# Fitting a minibinder to a Hyphomonadaceae peroxidase

The surface this binder covered on a peroxidase from Hyphomonadaceae was formed by helices and neighboring loops, with hydrophobic side chains set among charged ones. The 65-residue minibinder met it mainly through helix 1, with helix 3 alongside. All structures and binding changes here were computed, and none was observed in an experiment.

Target sequence: MSVYPSLPPRASLEDLFRHFPTGVAPLMQLHDELLRSDGPLSVGERELIAAYVSVLNACEYCFGAHRTMAIAFGVDPDLIDALVKDFDAAPVEPKMRALLSYAAKVTRRESILPSDMRAILDTGGTEEMAHITLMTASLYNLMNRVVDGAGLSAKLSYETPDSTELQRKRESNYTNWGRRAGFLPPA

Starting binder: SPEARRRSIDIPVWFMVAKLVRDGASDEQVREAFREFEREYRDDPDFDLESAKEAARQGIKIGRR

Structure prediction before any mutation:
């Protein structure tokens, strides 16, 4: 339940950002730069990192949103759901496993060691991939706190979205979402 | 799919338990929350008690960090 008296009891992130827009515009621009720009990890891989950080922080709101985005960009729903159940048993490719393990240490605030980078490099990963993972994980630690700190909730389904919904997700970005939802000014 | 419908029950269990543990719930409070969940869902054809228990165990692990 939202803790803000001026918001509905079951407020969404859109409700929060429409009512309190401070900091939201650069936050959406950062989402687009990290999660939608061209880079060494696919959009699906970056959305998977965001979903996994949300698992680690027990943020179901963000998990559901980024699970759906990861699926829209080609990630197997069964893989994502396996990460919730048992990370060690989940059928994650070695490179992505090393990156997700790094994101987990970042999220848990564990000491980062040279062996963490070596594990990534040994799978054929790169420092650039590690950097994007670090930035994405840090962003979703911020976002999990925003959602949880406001007491936001969502009604979630873990059924695969229909093809129309998936196509809409693929054709959008975070700034455009903010404009359509009314929490960012028009272009 | 039947697996997706079962996950729509188990994933919420995982998050419910993880949040309770993160927020300092006692073992008794977690067990009571799970029993209440079980009572609500025991007649749902997609509910599987052992998979829900496993989801709860994994939720406890995450919530304790």
């Amino acid at each position: 339940m939202s803790v803000y008296p001026s918001l509905p009891p079951r407020a969404s992130l859109e409700d929060l950002f429409r009512h309190f827009p401070t900091g939201v515009a650069p936050l959406m621009q950062l989402h687009d730069e990290l999660l939608r720009s061209d880079g060494p990890l696919s959009v699906g891989e970056r959305e998977l990192i965001a979903a996994y950080v949300s698992v680690l922080n027990a943020c179901e709101y963000c998990f559901g949103a980024h699970r759906t985005m990861a699926i829209a960009f080609g990630v197997d729903p069964d893989l994502i759901d396996a990460l919730v159940k048992d990370f060690d048993a989940a059928p994650v490719e070695p490179k992505m496993r090393a990156l997700l393990s790094y994101a987990a240490k970042v999220t848990r605030r564990e000491s980062i060691l040279p062996s963490d980078m070596r594990a990534i490099l040994d799978t054929g990963g790169t420092e650039e991939m590690a950097h994007i993972t670090l930035m994405t994980a840090s962003l979703y630690n911020l976002m999990n706190r925003v959602v949880d700190g406001a007491g936001l909730s969502a009604k979630l389904s873990y059924e695969t979205p229909d093809s129309t919904e998936l196509q809409r997700k693929r054709e959008s970005n975070y700034t455009n979402w903010g404009r359509r939802a009314g929490f960012l000014p028009p272009a | 799919s039947p697996e997706a419908r079962r996950r729509s029950i188990d994933i919420p269990v995982w998050f419910m338990v993880a949040k309770l543990v993160r927020d300092g719930a006692s073992d008794e409070q977690v067990r009571e929350a799970f029993r209440e969940f079980e009572r609500e869902y025991r007649d749902d054809p997609d509910f599987d008690l052992e998979s829900a228990k496993e989801a709860a165990r994994q939720g406890i692990k995450i919530g304790r960090r």

Each step was made on the current lead, initially the starting design, and compared with it.

## The rim and the middle of helix 1

Step 1 was E54I, in helix 3, where the binder's Glu54 only grazed the target's Lys85. Predicted affinity was essentially unchanged, and the lead stayed. Ile54 made no lasting contact, although the binder's Gln58 gained a hydrogen bond to the Lys85 backbone. The glutamate's charge apparently contributed little.

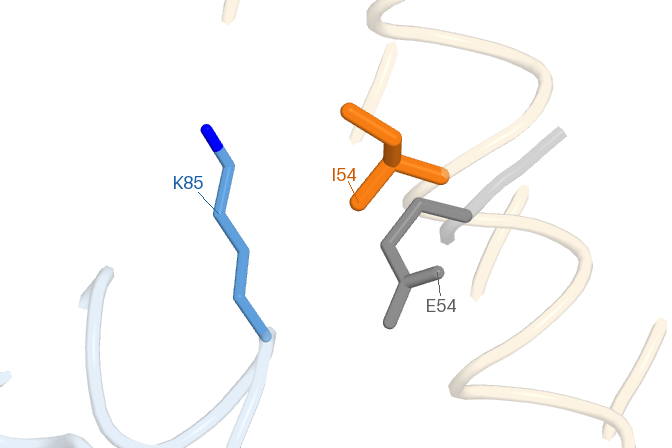
E54I near the target's Lys85, with the old side chain gray, the new one orange and target residues blue. In every panel, a dashed line is a polar contact in that particular model; the discussion ignores those that don't recur across predictions.

Step 2, F15Y, changed a helix 1 ring that rested against the target's Val55, Ala58, Cys59, Glu60 and Phe63. The variant ranked far worse and was dropped. It could not be placed reliably on the target. Tyrosine adds only a hydroxyl, so this site probably lacked room or a hydrogen-bonding partner for it.

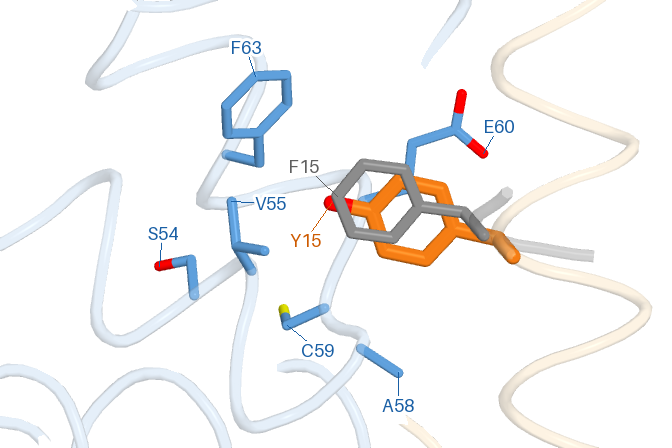
F15Y with the target's Val55, Ala58, Cys59, Glu60 and Phe63.

In step 3, R5K replaced a binder arginine that brushed the target's Glu159. It ranked about level and was not kept. Lys5 found no regular partner, suggesting that the original contact was dispensable.

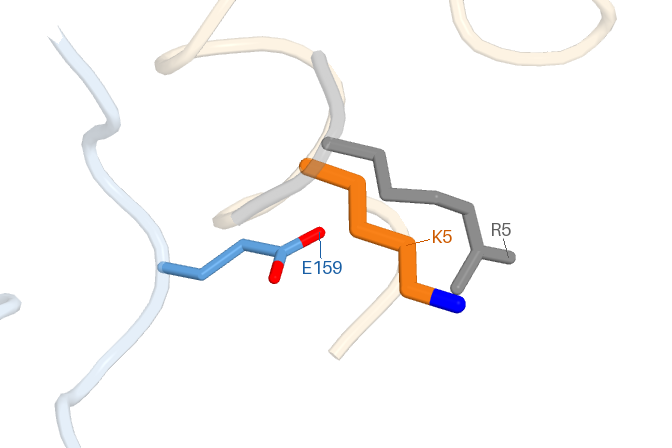
R5K beside the target's Glu159.

Step 4 tried I11R, where the binder's Ile11 lay against the target's Asp81 and Tyr158. It was predicted to bind worse and was discarded. Arg11 formed salt bridges with Asp81 and Glu159 and packed against Phe63 and Tyr158, but it also approached the target's positive Arg67. The binder's Ser8 and Pro12 lost their interactions with Tyr158, and Phe15 left the target's Val55. Repulsion and disturbed packing plausibly outweighed the new salt bridges.

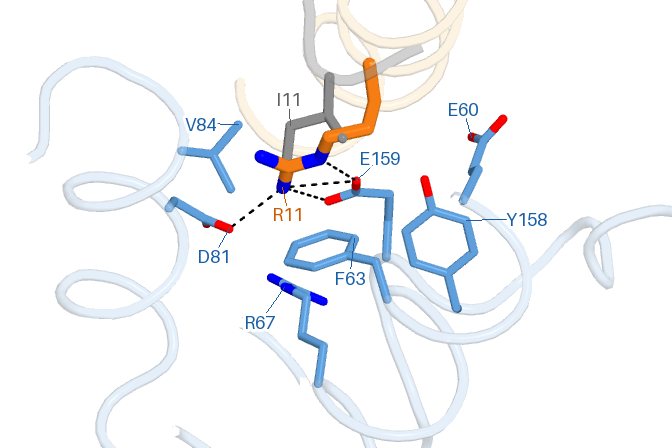
I11R among the target's Phe63, Arg67, Asp81, Tyr158 and Glu159.

Step 5 combined R7Q/I11E/I62V. The binder's Arg7 had paired with the target's Asp78 and Asp81 while sitting near Arg67. Ile11 had packed against Asp81 and Tyr158, and Ile62 had skimmed Val55, Leu56 and Arg108. The result was a large predicted loss, so none was kept. No reliable binding arrangement emerged. Removing a positive charge and adding a negative one near Asp81 may have caused repulsion, but the mutations were not separated.

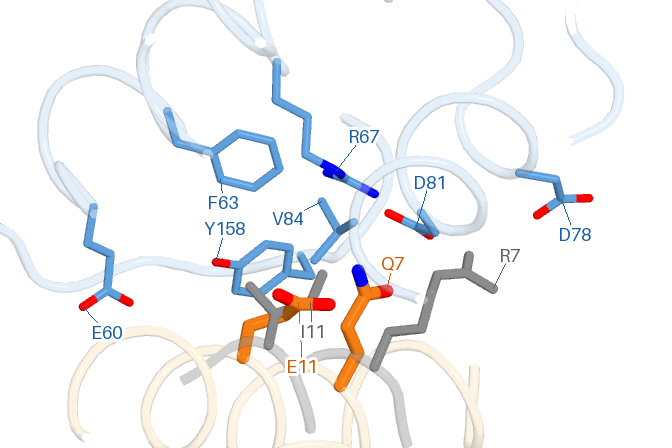
R7Q and I11E near the target's Arg67, Asp78, Asp81 and Tyr158.

## Around the target's Leu56, Ala58 and Lys85

Step 6, K19I, altered a binder lysine in slight contact with the target's Ala58. The ranking hardly moved, and Lys19 stayed. Isoleucine touched Ala58 just as lightly, so it probably buried little extra surface. The binder's Gln58 gained contacts with the target's Lys85 backbone and Asp86, to no evident benefit.

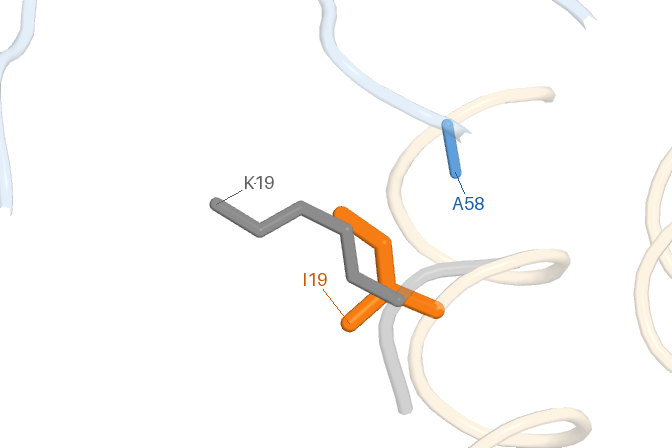
K19I next to the target's Ala58.

Step 7 was Q58E, at the binder glutamine that leaned on the target's Lys85. It was computed to be neutral and was left out. Glu58 only grazed the lysine and formed no salt bridge: placing opposite charges near each other does not ensure that they pair.

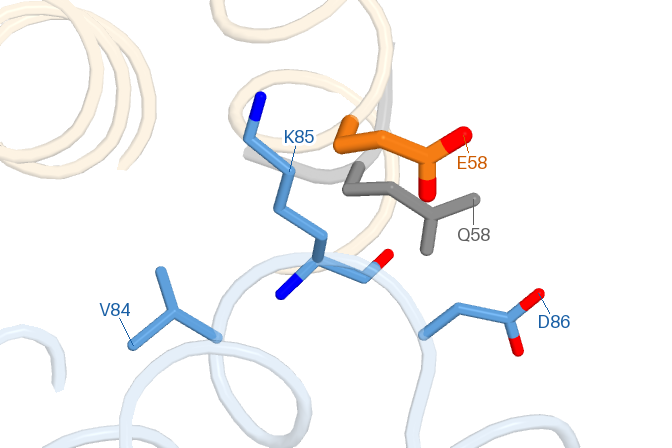
Q58E with the target's Val84, Lys85 and Asp86.

Step 8 introduced G63L near the end of helix 3, where the binder's glycine had no consistent target contact. Predicted affinity increased, and this became the current lead. Leu63 touched the target's Leu56 only lightly, hardly enough to explain the gain. Leucine favors helices much more than glycine does, so it may have steadied this end of the binder.

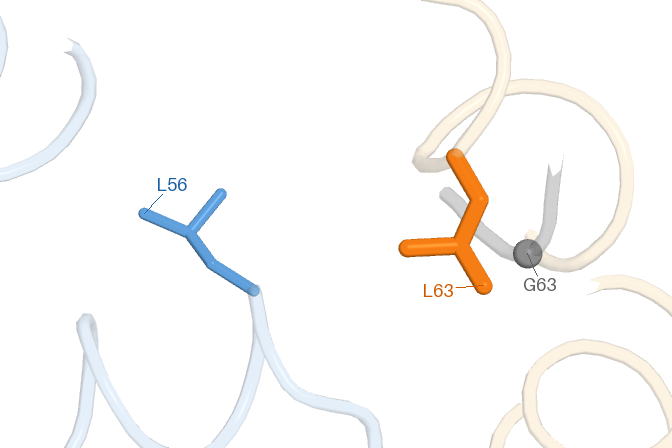
G63L near the target's Leu56.

## Helix 1, from the target's Val55 to Tyr158

Step 9, F15I, returned to the binder ring lying on the target's Val55, the Ala58–Glu60 stretch and Phe63. The mutation was computed to be strongly unfavorable and was rejected. As with tyrosine, the binder's position was uncertain. Isoleucine is hydrophobic but shorter and branched near the backbone, so the site seemed to need phenylalanine's shape as well as its nonpolar character.

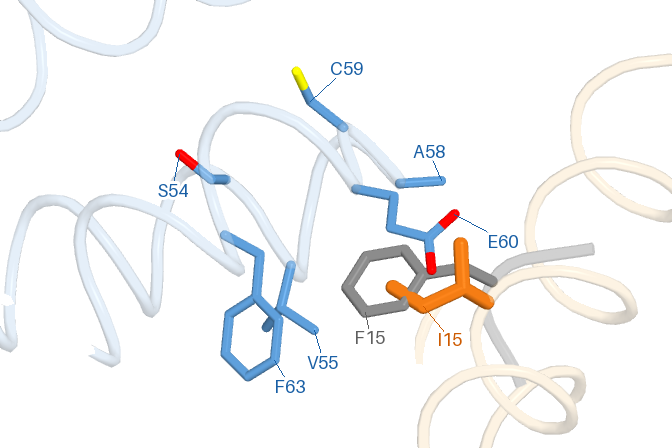
F15I with the target's Val55, Ala58, Cys59, Glu60 and Phe63.

In step 10, P12R replaced a binder proline that sat against the target's Tyr158. This ranked better and was carried forward. Arg12 only brushed Glu60 and Tyr158, but the binder's Ser8 now packed against Tyr158, and its Arg65 made hydrogen bonds with the target's Lys85 and Arg108. The binder's Arg7 also lost its close approach to Arg67 and its packing on Asp81. Proline strains a helix, so removing it may have mattered more than adding arginine.

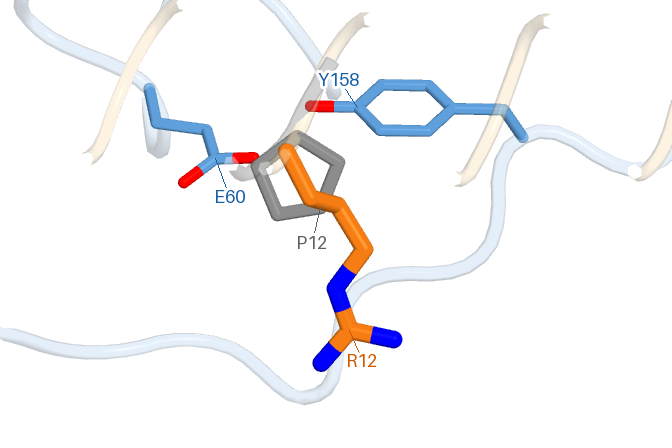
P12R beside the target's Glu60 and Tyr158.

Step 11 was R7K/F15M/E54S. The binder's Arg7 had salt bridges to the target's Asp78 and Asp81, Phe15 occupied its usual site, and Glu54 grazed Lys85. Predicted affinity decreased sharply, and the lead was retained. The binder shifted: Lys7 kept only Asp78, Met15 lost Val55, Ser54 had no steady partner, and Ile11 left Asp81. Earlier results made the loss of Phe15 the likeliest cause, though this step did not isolate it.

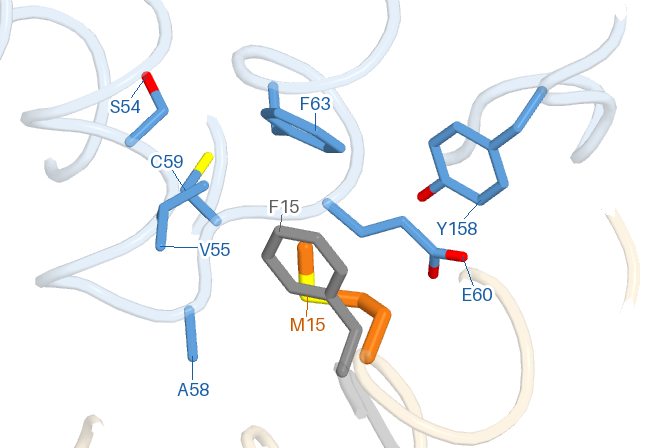
F15M with the target's Val55, Ala58, Cys59, Glu60 and Phe63.

Step 12 tried W14F. The binder's Trp14 packed against the target's Val55 and Val84 and hydrogen-bonded to the Val84 backbone. The variant was predicted to bind better and took over as lead. Phe14 kept both valines without that hydrogen bond, while the binder's Arg22 gained one to the backbone of the target's Ala58. The smaller ring may have let the helix settle more comfortably.

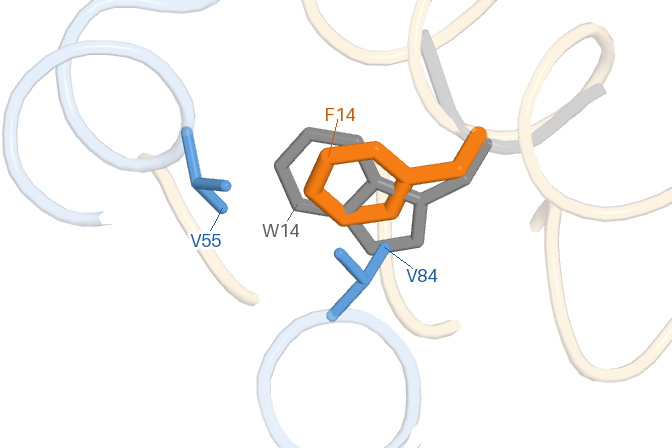
W14F against the target's Val55 and Val84.

Step 13 combined R7S/S8A/I62V. In the current lead, these binder residues rested against the target's Asp81, Tyr158 and Leu56, respectively. Together they gave a predicted gain, and all were kept. Ser7 hydrogen-bonded to Asp81 and Lys85, while Ala8 and Val62 preserved the existing packing. The binder's Arg22 also came to lie against the target's Ala58. Serine's short polar side chain and alanine's helix preference may both have helped, but credit belonged to the set.

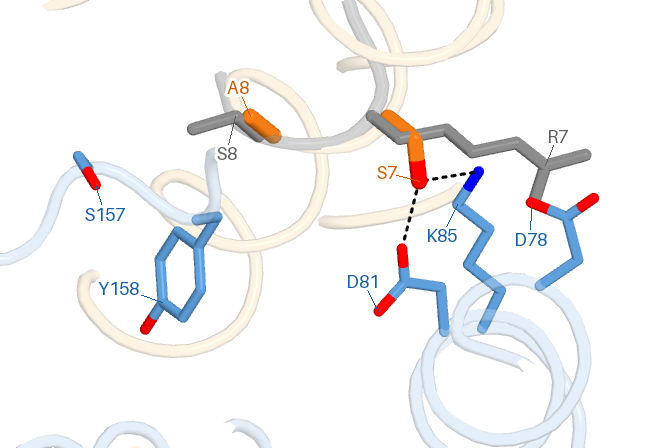
R7S and S8A near the target's Asp81, Lys85 and Tyr158.

Step 14, A8E, changed the binder alanine touching the target's Tyr158. There was no appreciable predicted change, so Ala8 remained. Glu8 packed against the same tyrosine, presumably leaving its charge in solvent.

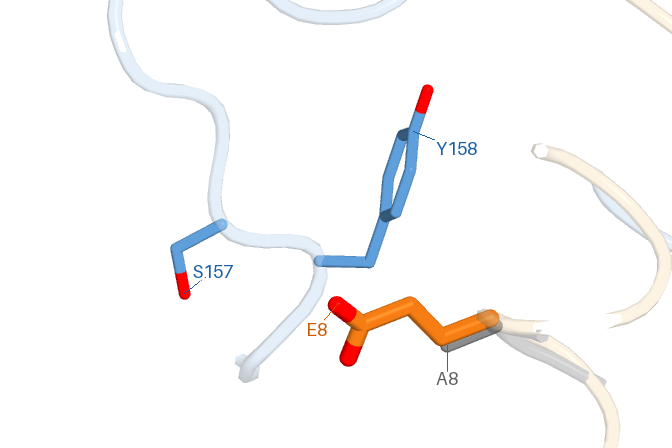
A8E beside the target's Ser157 and Tyr158.

## Side chains facing the target's Val55 and Ala58

Step 15 was F14I/F15L/L63F. The binder's Phe14 contacted the target's Val55 and Val84, Phe15 spanned Val55, Ala58–Glu60 and Phe63, and Leu63 now lay against Ala58. The combination ranked much worse and was abandoned. Ile14 traded Val55 for Lys85, Leu15 lost Ala58 and Cys59, and the binder's new Phe63 touched Asn57 and Ala58. The smaller aliphatic side chains probably covered the patch less well than the rings had, although individual effects were unresolved.

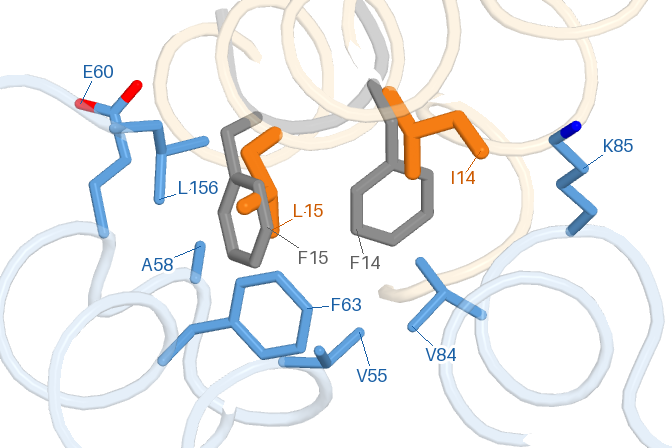
F14I and F15L with the target's Val55, Ala58, Glu60, Phe63, Val84 and Lys85.

In step 16, A18V enlarged a binder alanine that just reached the target's Ala58. This brought a large predicted loss and was not adopted. Val18 did pack against Ala58, and some peripheral contacts appeared. However, the binder's Phe15 lost the target's Cys59, Arg22 lost its hydrogen bond to Asn57, and Val62 left Leu56. The branched side chain may have acted as a wedge.

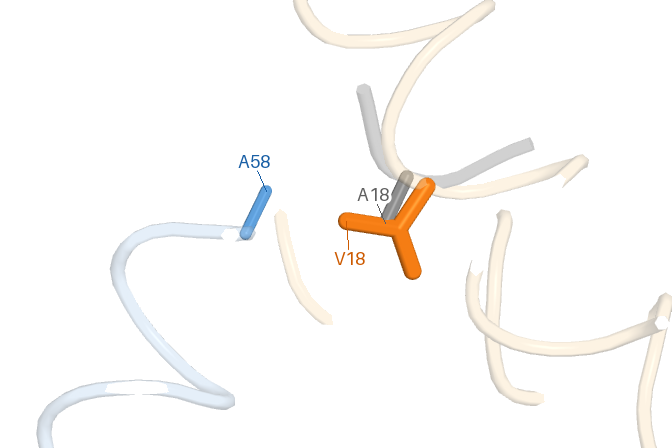
A18V facing the target's Ala58.

Step 17, A18S, changed the same lightly touching binder alanine. It ranked about the same, and the lead stood. Ser18 likewise only skimmed the target's Ala58. Taken with the valine result, this suggested that size mattered more here than polarity.

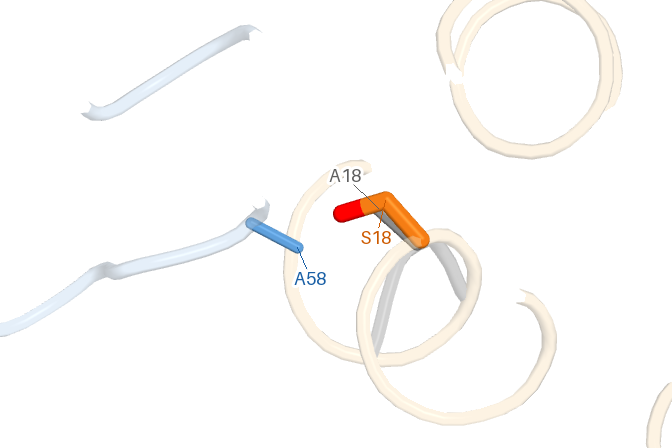
A18S facing the target's Ala58.

## What this target wants

The best design came from step 13 and carried R7S/S8A/P12R/W14F/I62V/G63L. It ranked far better than the start, with a confidently predicted interface.

Final binder: SPEARRSAIDIRVFFMVAKLVRDGASDEQVREAFREFEREYRDDPDFDLESAKEAARQGIKVLRR

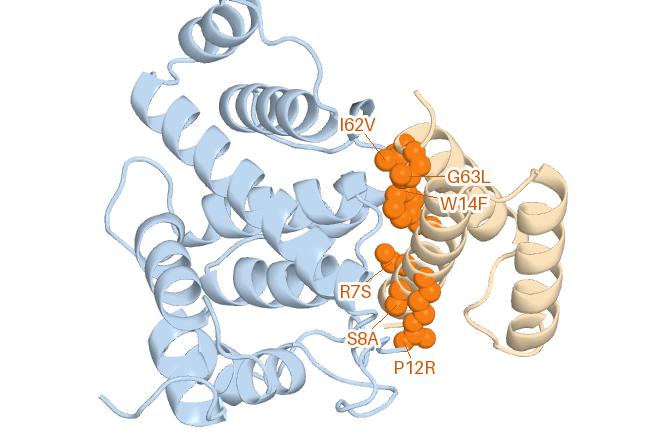
The whole final complex, with the target pale blue, the binder pale orange and side chains that differ from the start as orange spheres.

Above all, the predictions favored phenylalanine at binder position 15, against the target's Val55, Ala58, Cys59, Glu60 and Phe63. Every variant that replaced it ranked far worse. Beside it they favored phenylalanine over tryptophan at 14, on the target's Val55 and Val84, uncharged isoleucine at 11, on Asp81 and Tyr158, and a small residue at 18.

Around that core, the favored binder had Ser7 hydrogen-bonding to the target's Asp81 and Lys85, Arg12 bonding to the Leu156 backbone, and Val62 and Leu63 covering Leu56 and Ala58. Its Arg22, never varied, bonded to the target's Asn57 and Ala58 backbone and formed a salt bridge with Asp148. Binder positions 5, 8, 19, 54 and 58 tolerated the single mutations tried.

The predictions argued against replacing Phe15, putting a charge at 11, adding branched bulk at 18, or leaving proline at 12 and glycine at 63, where helix-friendly residues ranked better.